An arginine stands amid the helical face that this antibody Fv addressed, offering a charged tip for hydrogen bonding and a long stem for packing. It belongs to the target, a hemerythrin-like domain-containing protein from Pseudomonadota. The structures and binding effects described here may be plausible, but all were computed and none was measured.

Target sequence: MLAACHERVERMLALQAKLQQYLLDKGCDEPARQAARDVMRYFDLAAPLHHQDEELHVFPPLLAGPDAALRELAGRLAQDHRQMEVAWIEARRTLQAIADSLDSGWTPLTPEQTAALDEFAALYRRHLDDENNSAYPAAQATLLPEAVQAMSEDMMQRRGVAPKTQEPQAGAVLKAKYAP

Starting Fv, numbered sequentially along each chain: VH: EVQLQESGPSLVKPSQTLSLTCSVTGDSLSLAYLSWIRKFPGNKLEYMGYIQYPGITLYHPSLKSRISITRDTSKNQHYLQLSSVTTEDTATYYCANLPIGYWGEGTLVTVSA VL: DIVLTQSPATLSVTPGDSVSLSCRASQSIFNDLHWYQQKSHESPRLLIKYANILDSGIPSRFSGSGSGTDFTLSINSVETEDFGMYFCQQVILPPYTFGGGTKLEIK

Here is the predicted structure of the unmutated complex.
Amino acid sequence: MLAACHERVERMLALQAKLQQYLLDKGCDEPARQAARDVMRYFDLAAPLHHQDEELHVFPPLLAGPDAALRELAGRLAQDHRQMEVAWIEARRTLQAIADSLDSGWTPLTPEQTAALDEFAALYRRHLDDENNSAYPAAQATLLPEAVQAMSEDMMQRRGVAPKTQEPQAGAVLKAKYAP
Amino acid sequence: EVQLQESGPSLVKPSQTLSLTCSVTGDSLSLAYLSWIRKFPGNKLEYMGYIQYPGITLYHPSLKSRISITRDTSKNQHYLQLSSVTTEDTATYYCANLPIGYWGEGTLVTVSA
Amino acid sequence: DIVLTQSPATLSVTPGDSVSLSCRASQSIFNDLHWYQQKSHESPRLLIKYANILDSGIPSRFSGSGSGTDFTLSINSVETEDFGMYFCQQVILPPYTFGGGTKLEIK
Repeated sequence: MLAACHERVERMLALQAKLQQYLLDKGCDEPARQAARDVMRYFDLAAPLHHQDEELHVFPPLLAGPDAALRELAGRLAQDHRQMEVAWIEARRTLQAIADSLDSGWTPLTPEQTAALDEFAALYRRHLDDENNSAYPAAQATLLPEAVQAMSEDMMQRRGVAPKTQEPQAGAVLKAKYAP
Repeated sequence: EVQLQESGPSLVKPSQTLSLTCSVTGDSLSLAYLSWIRKFPGNKLEYMGYIQYPGITLYHPSLKSRISITRDTSKNQHYLQLSSVTTEDTATYYCANLPIGYWGEGTLVTVSA
Repeated sequence: DIVLTQSPATLSVTPGDSVSLSCRASQSIFNDLHWYQQKSHESPRLLIKYANILDSGIPSRFSGSGSGTDFTLSINSVETEDFGMYFCQQVILPPYTFGGGTKLEIK
């Protein structure tokens, strides 16, 4: 469930990078505007839920555990979430400007706009690497079956999914339900 | 620059619901993540909870049965409701934007019979 | 919940003195700690982010140190505008709890 969320994040970061290249090659048209809206919809909706999952269920056992390196890692990952929220604000401004533009009024992204997108993507990728390679394996090794079940139920409840009758992959459920 | 301003009644009777509004001016995108915090007489601060887009909340466990944080993005307003108040809920209530650390001016709410 | 214990509860000093305020966490919070100042009749103001990073516009006489469970806010040469309440806040795990505060007052 958590790993599938990371795969979707990576696909959406790739879409953002593809959009940046597309704007250089083709300028801003409806495909570009739609890509910007798709990136915004995903990071506005699914990323905050994912961060909350980790703060409620992944980081606490690492911070309470005996391994000093894992405690430090969890602390850095929690701090990353705060930095990623700030970085998203700036990246989102650029994506919104793309989504609101008209074909006849398009001007290339400024260096500041490009940096906002690049910095968000880079921070996110480094964060995901640390989670996939270290935090998730360590948490999985220490969580008891009942804690894993409680985590799964809480994740579904916070997303509005009934626990007993709808245990689809979290990503598929999010995609179906994230429209505001 | 972002500015936060709390508003609502300054006096609430026990058992009623305390309702406050946080109005945001300036750059509203910096407020995707908004918290409510209260300061009791005696200078104790309590983190009550947050709301972030698209309406994802987290509440302090001691308040979970009584608290609701909501928002209206078209008005740049966020709302705190705290039900079944007692005199122990008398405090100055702040909204704050985290992680940026902007705080509203605060509003004193007295719960008294 | 992560408990933050601030000491001393009250610190009486003369302008020009240098002081240190302590914040101790009930478990490791790495460096995920903020320091706030609240003067009389004002809202809290962020002083220090992530244990040791001075916020924009805060005078250099303020500094922060520590990691893990023990944190210190230092004020070199206290000025009259520095009197008031000081709070620490952990920002590692919600709920993002505060310490009980230290009142810095004039002797």

At the start, light-chain Y96 hydrogen-bonded to that arginine, R82, and to target E55, while other light-chain residues covered target L63 and Q79. The second heavy-chain loop lay across target L45, P48 and L49 and hydrogen-bonded to target Q52. Each variant was made from the best design so far, the incumbent, and compared with it.

The first variant combined heavy-chain D27N + L58H with light-chain P94K. D27 had formed a salt bridge with target R93, while L58 and P94 had rested against target L56 and E55. It ranked far worse, and no reliable binding pose emerged. Losing a charge pair while making two nonpolar contacts polar may have been too much, though the swaps cannot be judged separately.

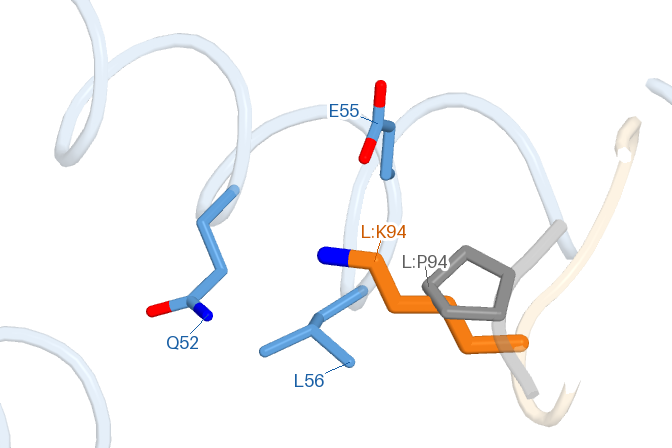
Light-chain P94K laid onto the earlier pose near target Q52, E55 and L56, with the old side chain gray, the new one orange and the target blue. The close-ups each come from a single predicted structure, whose polar contacts are dashed; the description keeps to bonds found in a majority of the models.

Light-chain I92S replaced an isoleucine that lay against target L63 and G75. The result was a poorer predicted binder. Serine only grazed target L63 and A78, and light-chain Y96 lost its hydrogen bond to target E55, although heavy-chain Q52 gained one to target E85. A small polar group probably covered the target's leucine poorly.

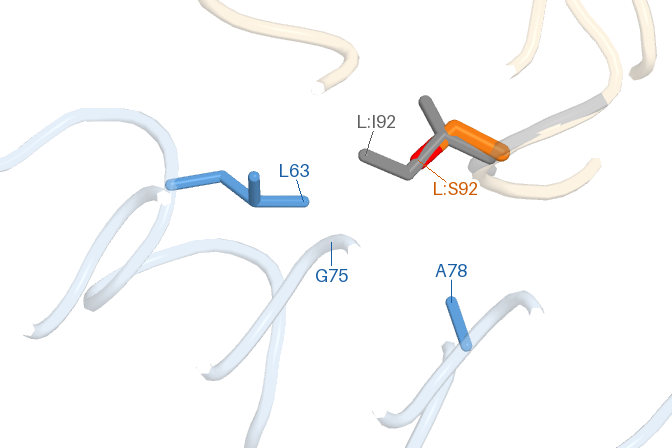
Light-chain I92S beside target L63, G75 and A78.

Light-chain I92L exchanged the same isoleucine for its isomer, and the variant ranked about level with the incumbent. Leucine kept the contact with target L63, while other contacts shifted in both directions. Together with the serine result, this suggested that nonpolar bulk mattered more here than the exact branching.

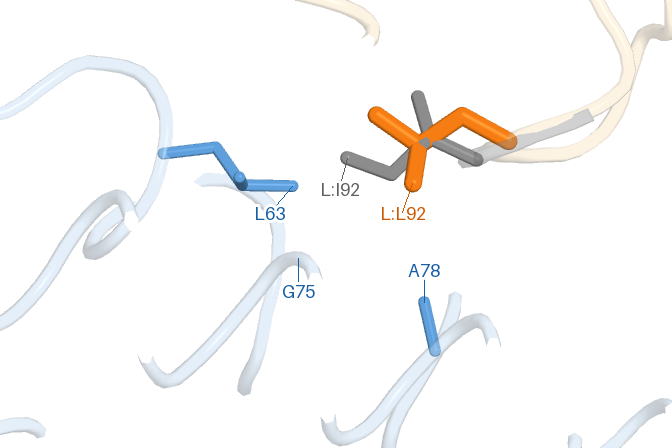
Light-chain I92L beside target L63, G75 and A78.

Heavy-chain I100T altered a third-loop residue that had no persistent contact with the target. Predicted binding was essentially unchanged. Threonine likewise stayed out of the interface, and the neighboring P99 lost its packing against target R82 at no evident cost.

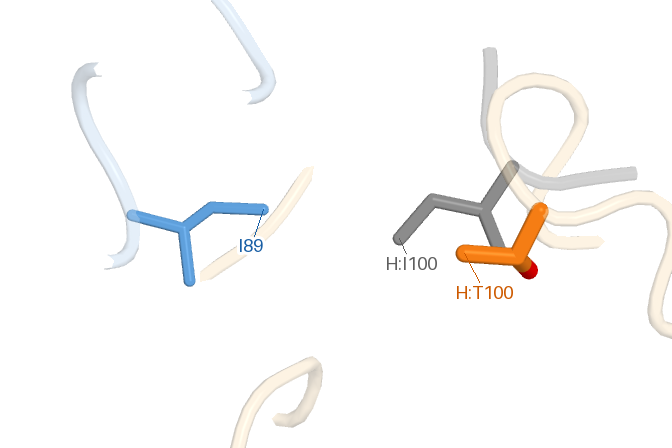
Heavy-chain I100T, with target I89.

Heavy-chain P54I replaced the second-loop proline that sat against target L45. This variant ranked far worse and could not be placed on the target with confidence. A bulky, branched side chain may have crowded the helix or disturbed the turn of the loop.

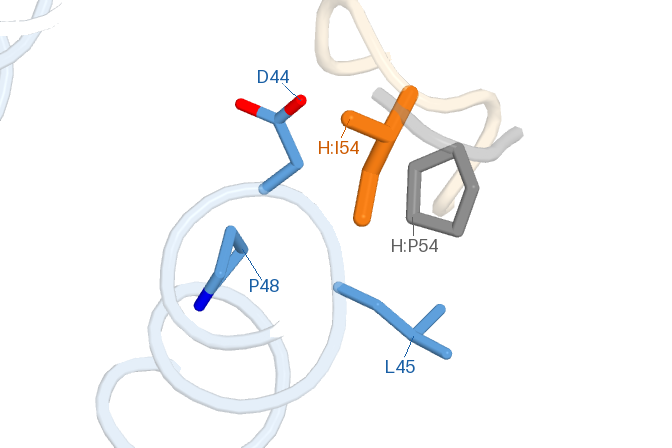
Heavy-chain P54I near target D44, L45 and P48.

Heavy-chain I56K + I100R came together with light-chain Y50V. I56 had covered target P48 and L49, I100 had no regular partner, and the tyrosine had leaned on target Q79. The combination was a far poorer predicted binder, with no dependable pose. Putting lysine's charge on a nonpolar patch was a plausible cause, but either of the other swaps could have contributed.

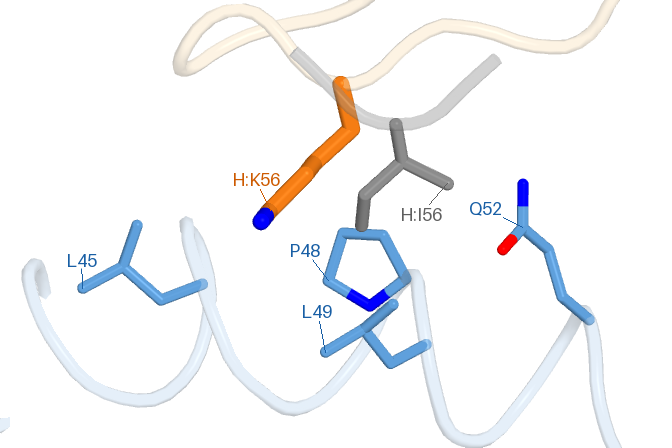
Heavy-chain I56K near target L45, P48, L49 and Q52.

Heavy-chain P54G removed the proline ring that touched target L45. The variant ranked better and replaced the starting design as the incumbent. Glycine only brushed target D44 and L45, but the adjacent heavy-chain Y53 gained packing against target R92. Light-chain Y96 lost its hydrogen bond to target E55. Since isoleucine had done so badly here, small size or backbone freedom probably let the loop settle more favorably.

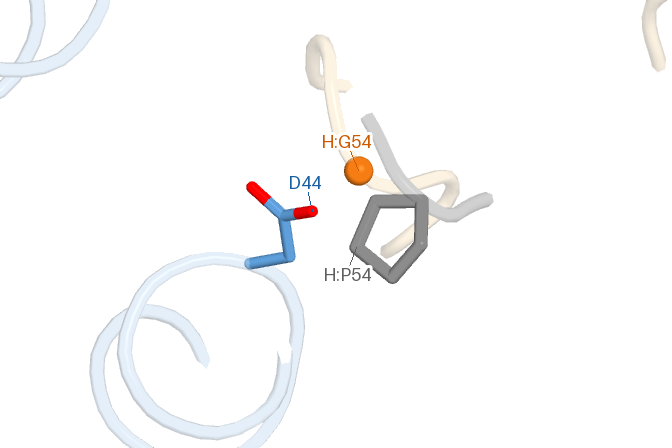
Heavy-chain P54G near target D44, with the old binder laid onto the new pose.

The next variant joined heavy-chain S30T + Q52T to light-chain V91D. The serine had lightly touched target I89 and R93, the glutamine had lain against target P48, and the valine had just reached target R82. It was a better predicted binder, and all three swaps were carried forward.

Light-chain D91 now packed against target R82 and hydrogen-bonded to it through its own backbone. Heavy-chain T52 kept the contact with target P48, while T30 held none. Heavy-chain L31 gained packing on target R93, D27 traded its salt bridge to that arginine for a backbone hydrogen bond, and Y33 lost a hydrogen bond to target E85. An acid beside R82 is an attractive explanation, but no variant isolated its contribution to the gain.

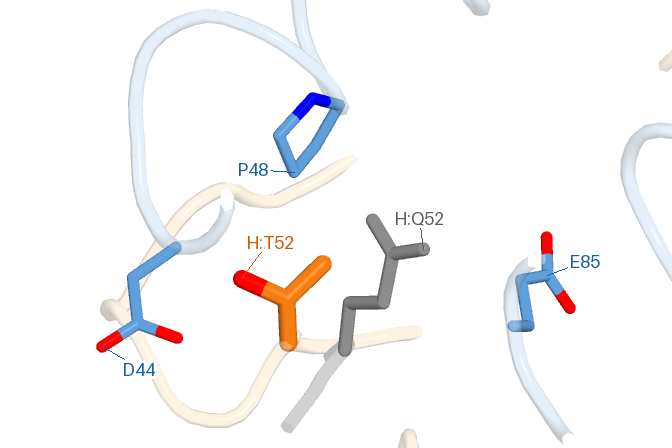
Heavy-chain Q52T among target D44, P48 and E85.

Heavy-chain A32W + P99F was paired with light-chain Y50Q. The alanine had skimmed target I89, the proline now lay against target V86, and the tyrosine covered target Q79. This variant ranked worse. Tryptophan packed against I89 and phenylalanine against target R82, but glutamine scarcely reached Q79. Heavy-chain L29 also took over from L31 on target I89 and R93. Rearrangement of that loop, or loss of the tyrosine, may have outweighed the new contacts.

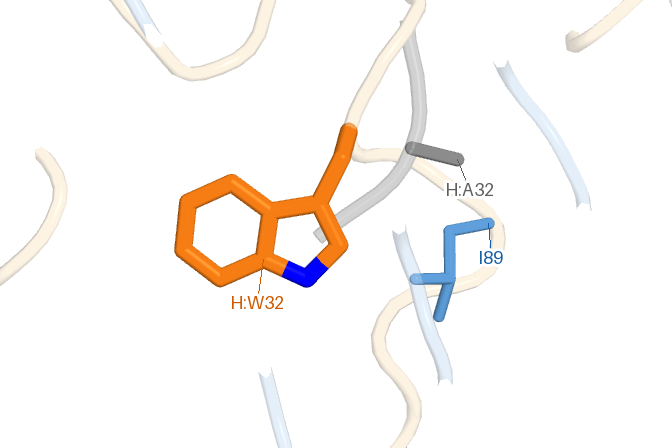
Heavy-chain A32W beside target I89.

Heavy-chain I100L returned to the isoleucine that lacked a steady target partner. The ranking hardly moved. Leucine made no lasting contact either, consistent with a position that contributed little directly to recognition.

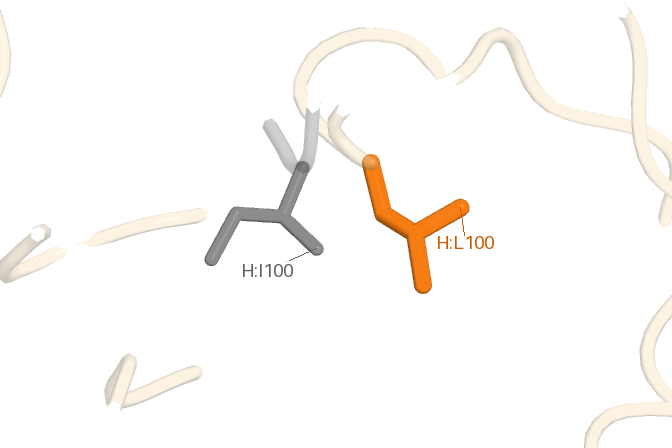
Heavy-chain I100L, with no target residue close enough to be drawn.

Light-chain D32L replaced a first-loop aspartate that hydrogen-bonded to target Q79. The variant ranked better and became the incumbent. Leucine gave up the hydrogen bond and nestled against target A78 and Q79. An aspartate is costly to strip of water, and one bond to a neutral partner may not have repaid that cost, whereas leucine could cover both the alanine's methyl group and the glutamine's stem.

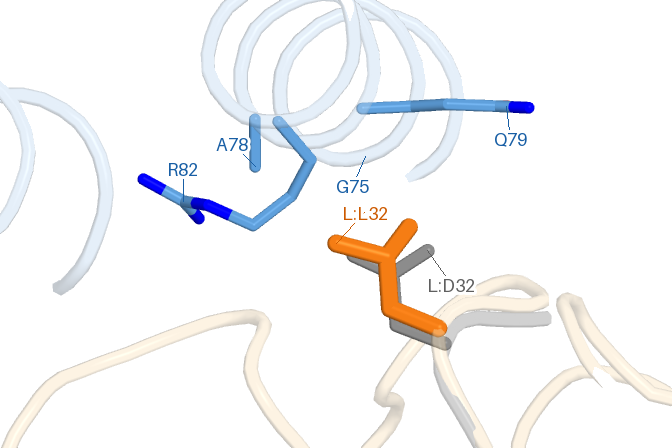
Light-chain D32L among target G75, A78, Q79 and R82.

Heavy-chain I56F put an aromatic ring where isoleucine now spanned target L45, P48 and L49. It produced a poorer predicted binder. Phenylalanine retained both leucines but lost P48, and heavy-chain L58 lost its contact with target Q52. The flat ring apparently fitted this patch less well than a compact aliphatic group.

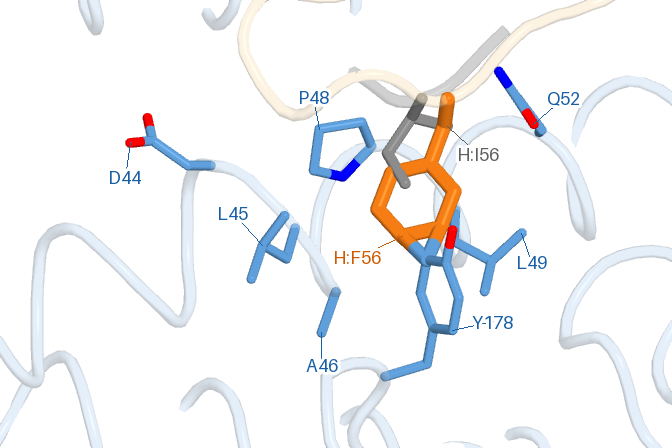
Heavy-chain I56F with target residues including L45, P48, L49 and Q52.

Heavy-chain I56W + P99V was combined with light-chain Q27V. I56 occupied that same patch, P99 made glancing contact with target E85 and V86, and Q27 grazed target L63 and A64. The variant ranked far worse. Tryptophan hydrogen-bonded to the backbone of target L45 and touched L49, but it too lost P48. Heavy-chain V99 packed against target E85, while light-chain V27 found no steady partner. The phenylalanine result made excess bulk at position 56 a likely contributor, without clearing the other swaps.

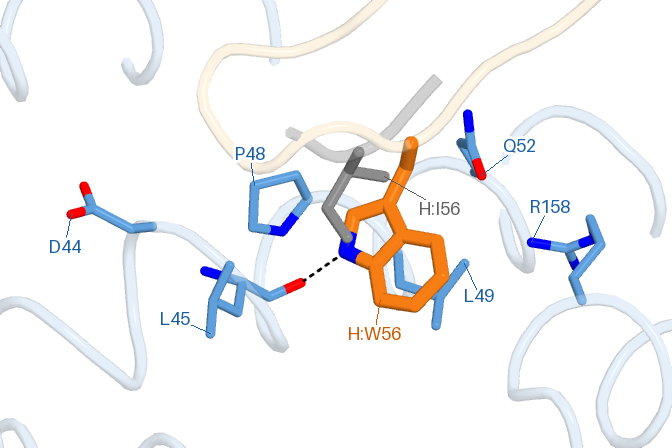
Heavy-chain I56W with target residues including L45, P48 and L49.

Heavy-chain A32I + Y50I + T52A changed an alanine that brushed target I89, a tyrosine that hydrogen-bonded to target Q52, and a threonine that rested on target P48. The result ranked worse. I32 gained packing against target W88, I89 and R92, A52 kept the P48 contact, and light-chain Y96 regained its bond to target E55. Heavy-chain I50, however, no longer engaged the target. Losing the tyrosine's hydrogen bond may have outweighed the gains, though that swap was not tested alone.

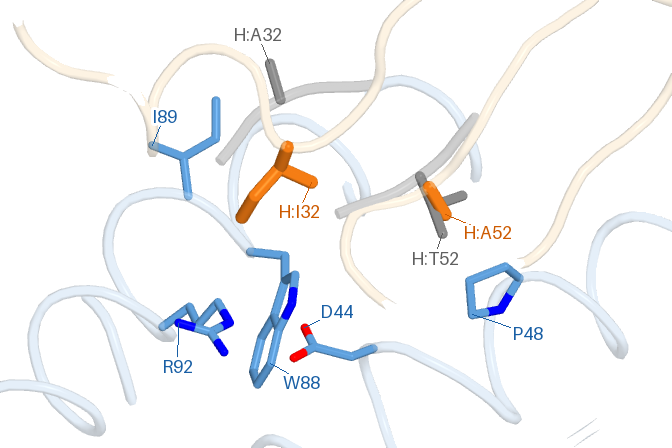
Heavy-chain A32I + T52A with target D44, P48, W88, I89 and R92.

Heavy-chain A32G removed the methyl group that lightly touched target I89. The variant was neither a better nor a poorer predicted binder. Glycine kept the same marginal contact, suggesting that the methyl had added little.

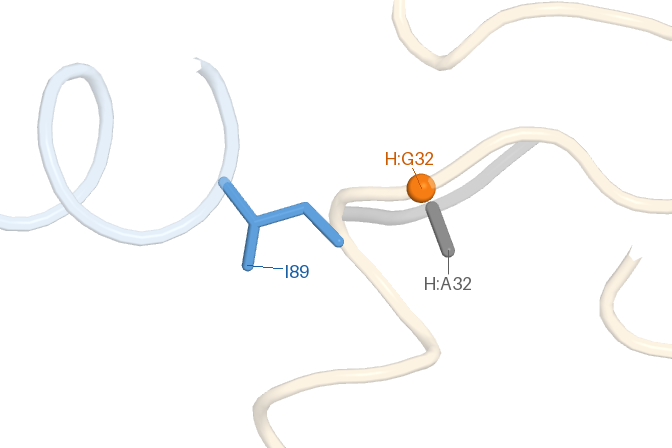
Heavy-chain A32G beside target I89.

Light-chain D91E lengthened the acid that packed against target R82 and bonded to it through the backbone. It ranked about the same, so the incumbent stayed. Glutamate kept the hydrogen bond but lost the packing, while heavy-chain P99 gained contact with R82. The shared charge and backbone bond probably made side-chain length unimportant.

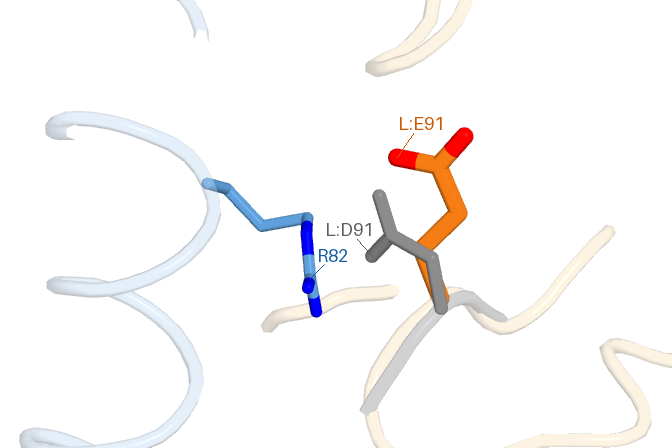
Light-chain D91E beside target R82.

The best design overall carried heavy-chain S30T + Q52T + P54G and light-chain D32L + V91D. It ranked far better than the start, and its interface was predicted with confidence.

Final sequence: VH: EVQLQESGPSLVKPSQTLSLTCSVTGDSLTLAYLSWIRKFPGNKLEYMGYITYGGITLYHPSLKSRISITRDTSKNQHYLQLSSVTTEDTATYYCANLPIGYWGEGTLVTVSA VL: DIVLTQSPATLSVTPGDSVSLSCRASQSIFNLLHWYQQKSHESPRLLIKYANILDSGIPSRFSGSGSGTDFTLSINSVETEDFGMYFCQQDILPPYTFGGGTKLEIK

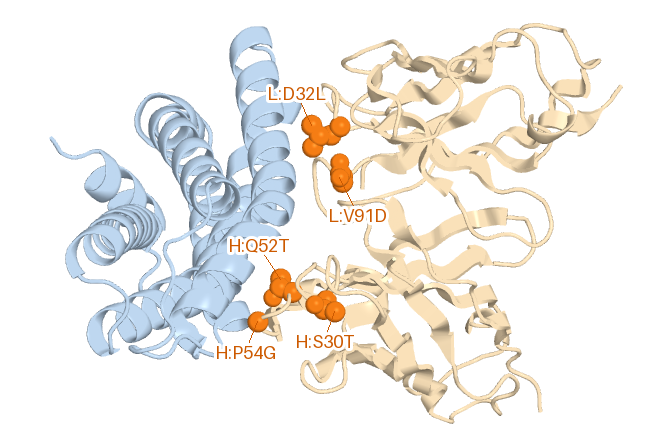
The final complex, with the target pale blue, the binder pale orange and the side chains that differ from the start as orange spheres.

On the light-chain side, the predictions favored aliphatic residues at position 32, against target A78 and Q79, and at position 92, against target L63. Either acid served at position 91 beside target R82, although the benefit of the charge remained an inference. Light-chain F30, L93 and P94 supplied further packing in the best design.

On the heavy-chain side, they favored glycine at position 54 and isoleucine at position 56, over target L45, P48 and L49. Less certainly, they favored keeping Y50 hydrogen-bonded to target Q52. Heavy-chain position 100 tolerated threonine or leucine without gain. The clearest things to avoid were branched bulk at heavy-chain 54, an aromatic ring or possibly a charge at heavy-chain 56, and a small polar residue at light-chain 92. In these models, the target preferred nonpolar side chains sized to fit its helices, and extra bulk brought no assured benefit.